A nanobody against an Armatimonadia XRE-family regulator

We start with a nanobody that sits against a largely helical patch of its target, a transcriptional regulator with an XRE-family helix-turn-helix domain from Armatimonadia. All the structures and binding effects we discuss come from computer prediction, and none from a laboratory measurement.

The target sequence is: MPRGDTRLRTESGQLNQIAERLRARRRVLKLTQEQLCGRLADVTSSRWIAARKEIVHLEAGTRIVSDLELLALAQALDCPPNWLLTGEEATPKTSA

The starting nanobody is: QVQLVETGGGLVQPGGSLRLSCTASGFTFSKYYMRWVRQAPGKGLEWLSGISPRGVITTYADSVKGRFTISRDNAKNTLYLQMNSLQPDDTAVYFCAAVSARGFYPLSSLAGIDYWGQGTQVTVSS

Predicted starting complex, target first:
């Protein structure tokens, strides 16, 4: 457990801001939390063998997500990492 | 020495089918994300499909979804592309590509490619 509660949190008190979009995307793909764990093992070549409990905590916003974990989740869910972070889809700007 | 060798290209009539193979050597194939990419005459590179290291996740460009199927056989170090309902617009050189094992890249992009094959020609003509 982290020492003390000095961690940066969202205004609603969450330790990550991907929780709702992570759950929503998983459900759009019709994946169980356990099936998402299988995809994470695949995309990380078994460097992250996540327990279903980790997905529960990520989707509840009670677990910090690292940048490596964010990238792996985005890959396993076939979505842009920036969409998980903010809900904003990347749109190329016409350069001037 | 890394090699990716595509085979199975050729001339086919509209509506026909072809199966492309890509045989890999010189690296641990089962740890690599693989992609199919094509280049039509006078055009840029077009990403077509991607597959995760164990094949659990596959992705397709809208232009080929429903007609093309990516698969892999890690025991044979071989990547496949089954192409059905081929049209003249599918005429191109087809490349397999291996995505860097050092990063995490979306399967639906050209980003992160470490190795390219030399390509195989597919021509769809009556």

Numbering runs sequentially along each chain, with no antibody scheme. In CDR2, Ser52, Pro53, Arg54 and Val56 gather around target Asp42, while Ile57 and Thr59 extend the contact. Tyr33 in CDR1 and Phe104 in CDR3 lie against the target's helices, and Tyr105 makes a backbone hydrogen bond with target Gln75. Mutations are always in the nanobody, and each mutant is built from and compared with the best design so far, the template.

We begin with Pro53 to Lys, at a proline that rests on target Asp42. The mutant ranks worse, and we keep the template. No reliable pose emerges, but the rigid proline may help shape CDR2.

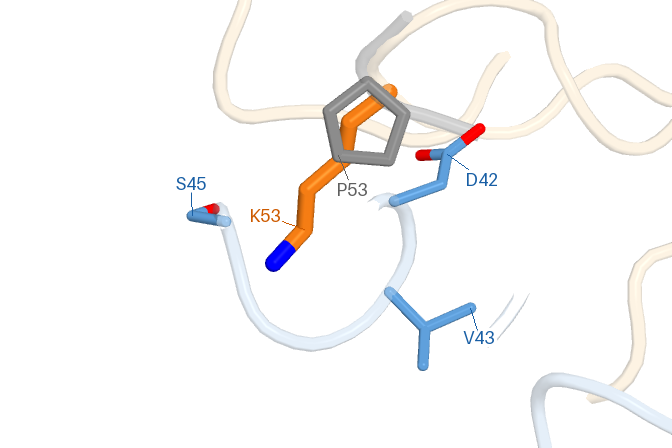
Pro53 to Lys, with the old side chain gray, the new one orange, and target Asp42, Val43 and Ser45 blue. Here and below, any dashes link polar atoms that lie close in one sampled model; the text counts only contacts that most of the models share.

Next come Phe104 to Tyr and Ser108 to Asn, both in CDR3. The phenylalanine touches target Thr44 and Leu71, while the serine has no lasting contact. The pair scores far below the template and cannot be placed with confidence. A hydroxyl might be costly to bury beside leucine, though either mutation could be responsible.

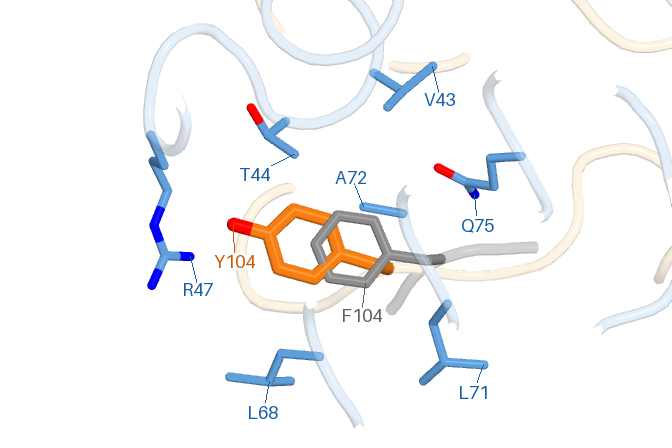
Phe104 to Tyr, with target Thr44, Leu68, Leu71 and Ala72.

Now we pair Ser52 to Asn with Arg54 to Asn. Both original residues hydrogen-bond with target Asp42, and the arginine also reaches target Ser46. The mutant is predicted to bind much more weakly. Its pose is uncertain, so we can only infer that this polar network is disturbed.

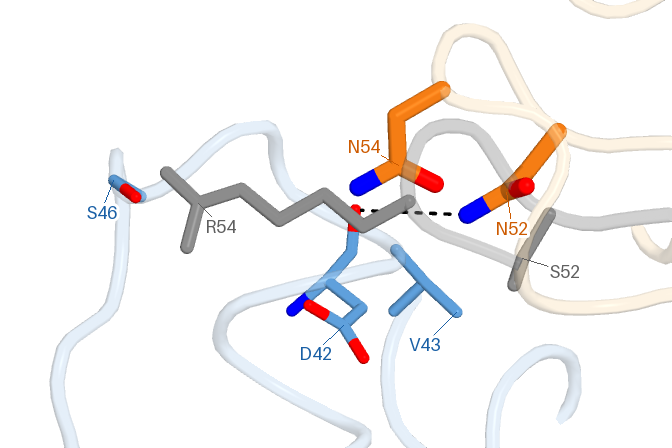
Ser52 to Asn and Arg54 to Asn, with target Asp42, Val43 and Ser46.

In CDR1 we try Tyr33 to Phe, where the ring lies against target Val43 and Gln75. This is predicted to bind more tightly and becomes the template. Phenylalanine keeps both contacts, and elsewhere nanobody Lys65 gains a hydrogen bond to target Ser95. Perhaps the tyrosine hydroxyl was giving up water without finding a good partner.

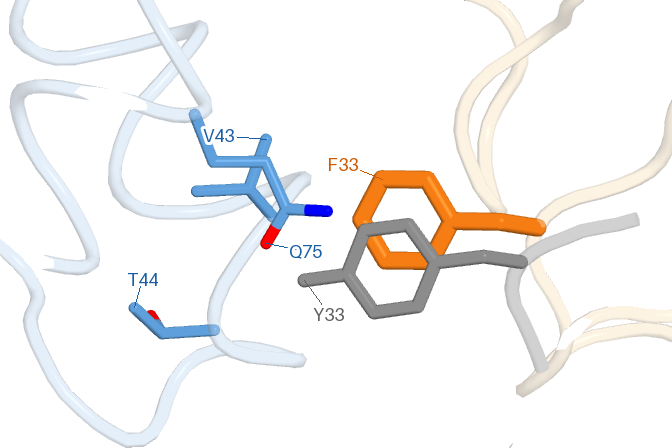
Tyr33 to Phe, with target Val43, Thr44 and Gln75.

Ser108 to Pro changes a CDR3 residue that just grazes target Asp78. It ranks far worse, with no dependable pose. So faint a contact hardly explains that, but proline may force an unsuitable shape on the loop.

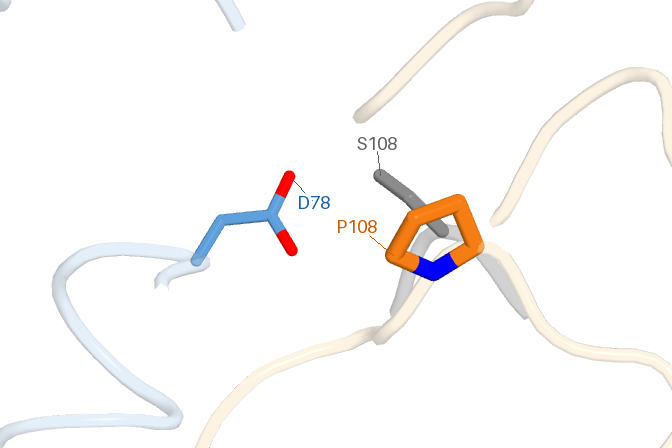
Ser108 to Pro, overlaid on the template's pose, with target Asp78.

Back in CDR2, we combine Ser52 to Lys with Ile57 to Ala. The serine bonds to target Asp42, and the isoleucine leans on target Arg39 and Ala76. Predicted binding is much worse, and the placement is unreliable. Crowding by lysine and lost packing at alanine are both plausible causes.

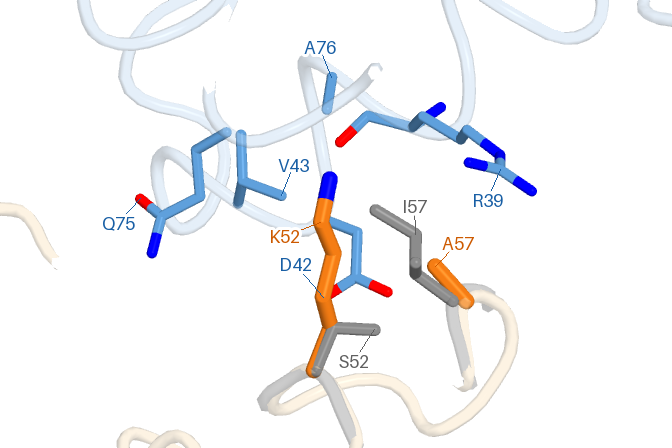
Ser52 to Lys and Ile57 to Ala, overlaid on the template's pose, with target Arg39, Asp42 and Ala76.

Phe33 to Ala removes the ring that meets target Val43 and Gln75. The mutation is predicted to be harmless, ranking about level, and the template keeps Phe33. Alanine only brushes target Gln75. Nanobody Lys31 gains a backbone hydrogen bond with target Ser45, Phe104 trades target Gln75 for Leu68, and the Lys65 bond disappears. The ring seems dispensable, perhaps because other contacts compensate.

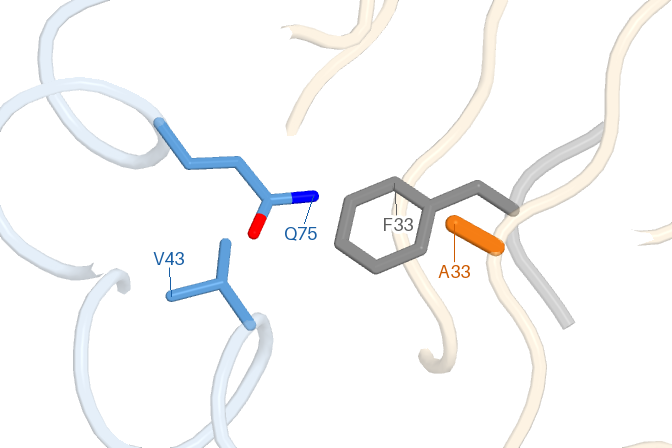
Phe33 to Ala, with target Val43 and Gln75.

What about Ser52 to Asn alone, replacing the hydroxyl that bonds to target Asp42? It scores far below the template and yields no trustworthy pose. So this mutation needs no change at Arg54 to do harm. Asparagine can donate hydrogen bonds too, which suggests that size and geometry matter here.

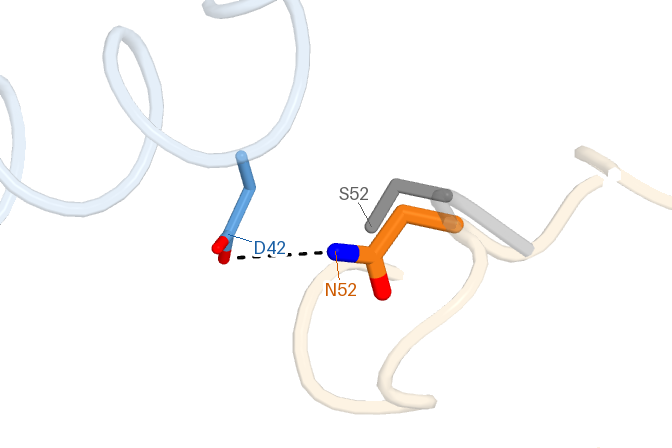
Ser52 to Asn, with target Asp42.

Val56 to Pro alters a CDR2 residue that touches target Arg39 and Asp42 and makes a backbone hydrogen bond with the latter. The mutant is predicted to bind more weakly. Proline still touches the aspartate but loses the bond and the arginine contact, despite some added CDR3 packing. Its lack of a backbone NH is a likely cause.

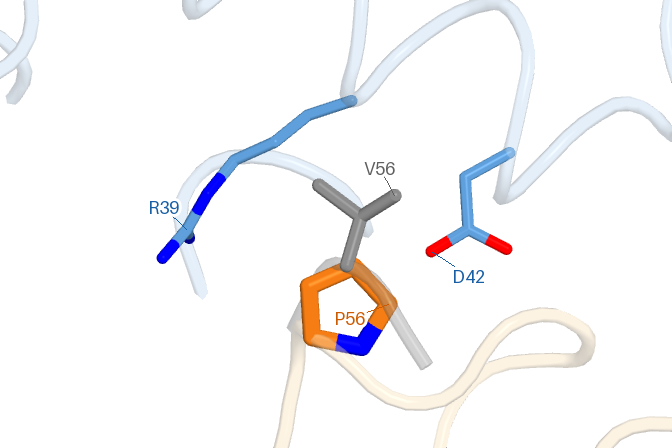
Val56 to Pro, with target Arg39 and Asp42.

Val56 to Ser replaces the same valine beside target Arg39 and Asp42. This ranks better, and we carry it forward. Serine keeps the backbone bond and the packing with the aspartate, and adds a side-chain hydrogen bond to it. A small donor probably suits that carboxylate better than a hydrocarbon does.

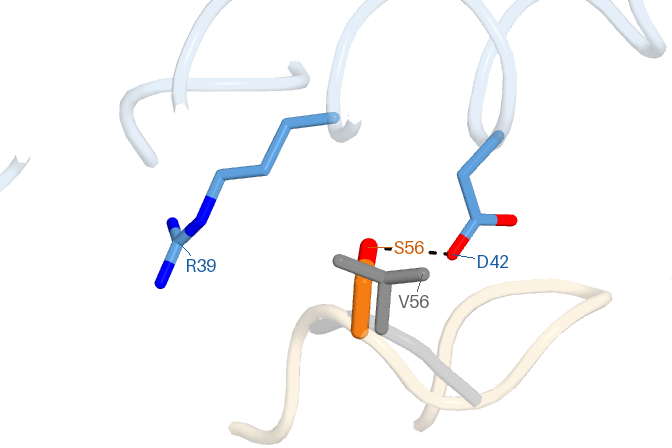
Val56 to Ser, with target Arg39 and Asp42.

Now Ser52 to Lys, by itself, puts a positive charge where serine bonds to target Asp42. It is predicted to be very harmful, and no convincing pose appears. Opposite charges attract, but a long side chain probably cannot fit where the short one does.

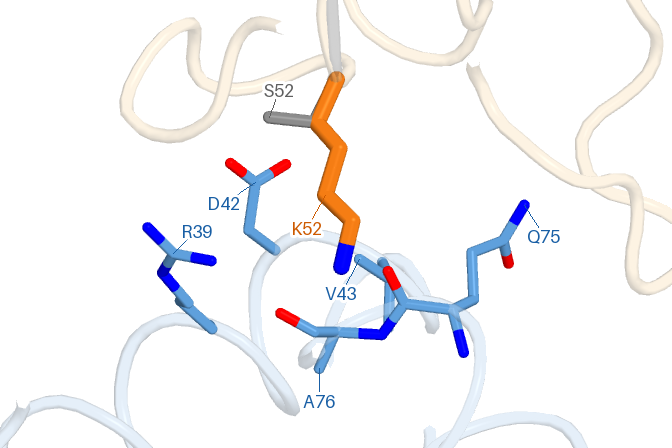
Ser52 to Lys, overlaid on the template's pose, with target Arg39, Asp42 and Val43.

Arg54 to Thr shortens the residue that contacts target Asp42 and hydrogen-bonds to target Ser46. The mutant scores below the template. Threonine keeps the backbone bond and adds a side-chain bond to the aspartate, but loses target Ser46, and nanobody Ser56, Ile57 and Phe104 each shed some packing. Arginine's reach may be worth more than the added bond.

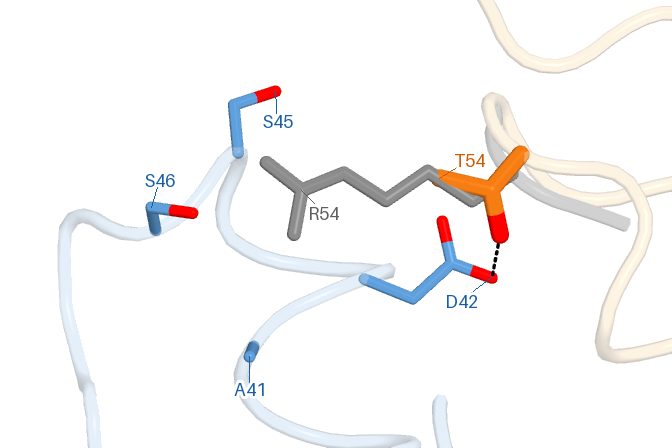
Arg54 to Thr, with target Asp42, Ser45 and Ser46.

In CDR3 we combine Phe104 to Ser with Leu110 to Phe. Here Phe104 covers target Thr44, Leu71, Ala72 and Gln75, while Leu110 makes no consistent contact. The pair ranks far worse, leaving the pose unresolved. Stripping the ring from a partly hydrophobic surface is a plausible cause, though added bulk at 110 could also distort the loop.

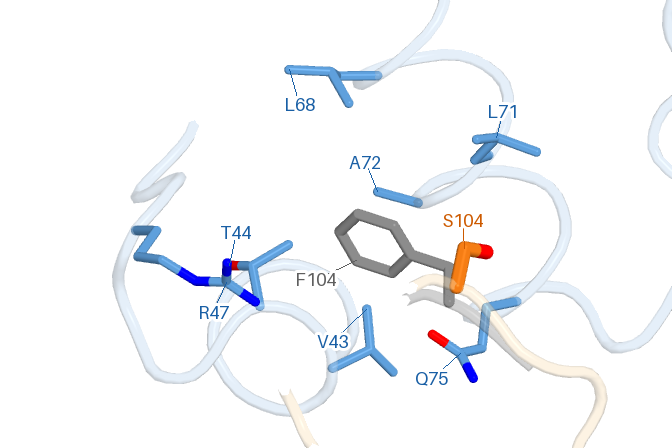
Phe104 to Ser, overlaid on the template's pose, with target Thr44, Leu71, Ala72 and Gln75.

Next are Ile57 to Val in CDR2 and Arg102 to Ser in CDR3. The isoleucine rests on target Arg39 and Ala76, and the arginine has no stable partner on the target. This mutant is predicted to bind much more tightly and becomes the template. Valine keeps both contacts, and Ser102 skims target Arg47. Nanobody Ser56 and Ala101 gain backbone hydrogen bonds with target Arg39 and Arg47 respectively, and Thr59 now hydrogen-bonds to target Asp78. Smaller side chains may let the loops settle closer, and losing a positive charge may ease repulsion from target Arg47, but we cannot divide the credit.

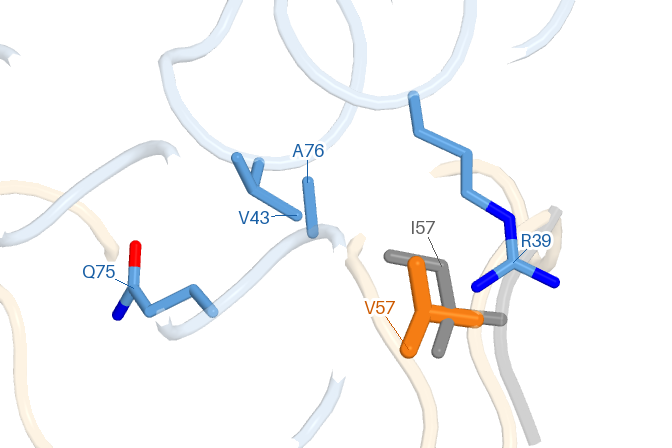
Ile57 to Val, with target Arg39, Val43 and Ala76.

We then try Ser56 to Leu with Ser102 to Arg. The first serine bonds with target Arg39 and Asp42, and the second lightly touches target Arg47. Together they are predicted to bind worse. Leucine lies against both former partners but, of the hydrogen bonds, keeps only the backbone one to the aspartate. Arg102 again finds no steady partner. Either mutation could account for the decline.

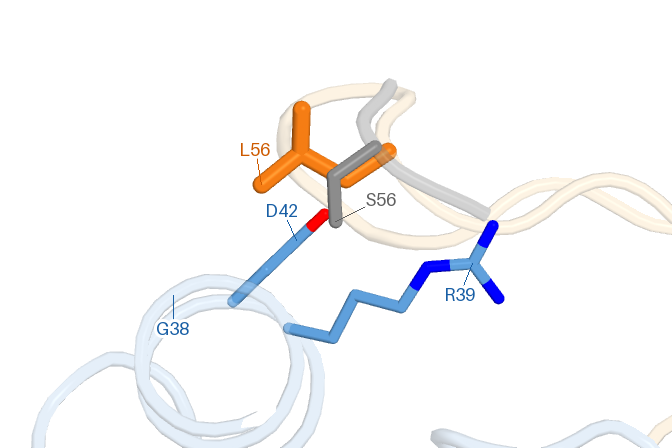
Ser56 to Leu, with target Gly38, Arg39 and Asp42.

Phe33 to Ser and Phe104 to Met replace two rings, the first on target Val43 and Gln75, the second now on target Leu68, Leu71 and Ala72. The mutant ranks worse. Ser33 makes no lasting contact, while methionine touches target Thr44, Leu71 and Ala72. Since alanine was tolerated at 33, we might suspect the flexible methionine, but a polar group at 33 could also be unwelcome.

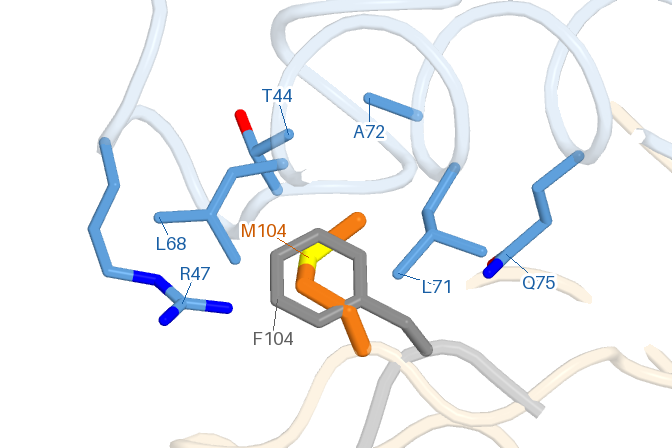
Phe104 to Met, with target Thr44, Leu68, Leu71 and Ala72.

Ser52 to Arg offers target Asp42 a guanidinium group in place of its hydroxyl partner. The result scores far below the template and has no credible pose. Asparagine, lysine and arginine are all larger than serine, so lack of room would explain all three.

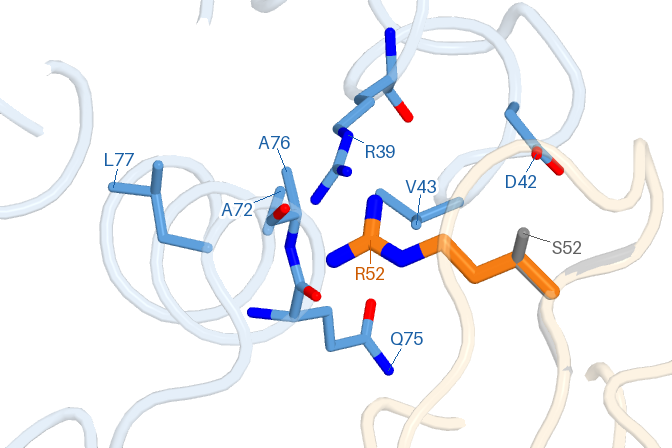
Ser52 to Arg, overlaid on the template's pose, with target Arg39, Asp42 and Val43.

We revisit Arg54 to Thr on the current template, where arginine still spans target Asp42 and Ser46. The mutation is again predicted to be harmful. Threonine exchanges the bond to the serine for one to the aspartate, while nanobody Gly55 loses its backbone bond to that aspartate and Phe33 leaves target Gln75. The Ser46 bond is lost in both settings, which suggests that it matters.

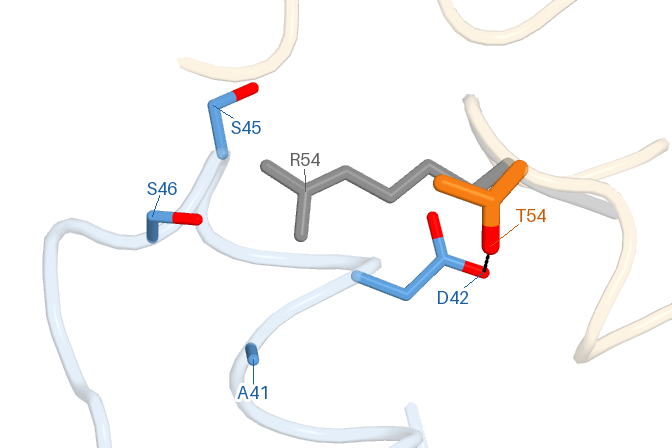
Arg54 to Thr, with target Ala41, Asp42 and Ser46.

Ala101 to Tyr enlarges a CDR3 residue that has a backbone hydrogen bond with target Arg47. The mutant is predicted to bind more weakly. Tyrosine keeps the bond and adds packing against target Ser45 and Arg47, so the contacts do not explain the result.

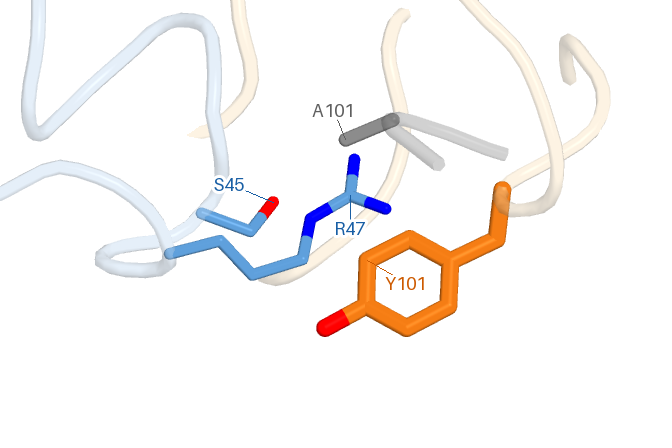
Ala101 to Tyr, with the template overlaid on the mutant's pose beside target Ser45 and Arg47.

The best design overall carries Tyr33 to Phe, Val56 to Ser, Ile57 to Val and Arg102 to Ser. It ranks far better than the start, and its interface is predicted with confidence.

Its sequence is: QVQLVETGGGLVQPGGSLRLSCTASGFTFSKYFMRWVRQAPGKGLEWLSGISPRGSVTTYADSVKGRFTISRDNAKNTLYLQMNSLQPDDTAVYFCAAVSASGFYPLSSLAGIDYWGQGTQVTVSS

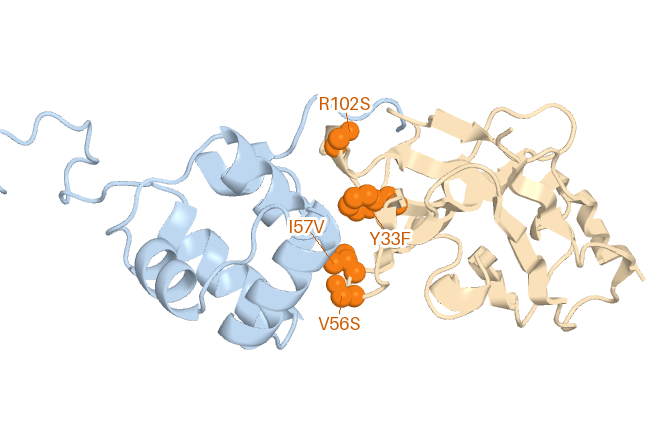
The final complex, with the target pale blue, the nanobody pale orange and the side chains that differ from the start as orange spheres.

So what does this target want? The predictions favor a CDR2 that cradles target Asp42 with backbone hydrogen bonds and small hydroxyl side chains at 52 and 56, with Pro53 retained and Arg54 reaching target Ser46. They favor phenylalanine at 104 over target Leu68, Leu71 and Ala72, and a nonpolar residue at 33, whether phenylalanine or alanine. Val57 and Ser102 are favored as a pair, while Thr59, Ala101 and Tyr105 hydrogen-bond with target Asp78, Arg47 and Gln75 respectively. The predictions argue against larger residues at 52, even positively charged ones, against proline at 56 or 108, and against threonine at 54 or tyrosine at 101, where an added contact comes with weaker predicted binding.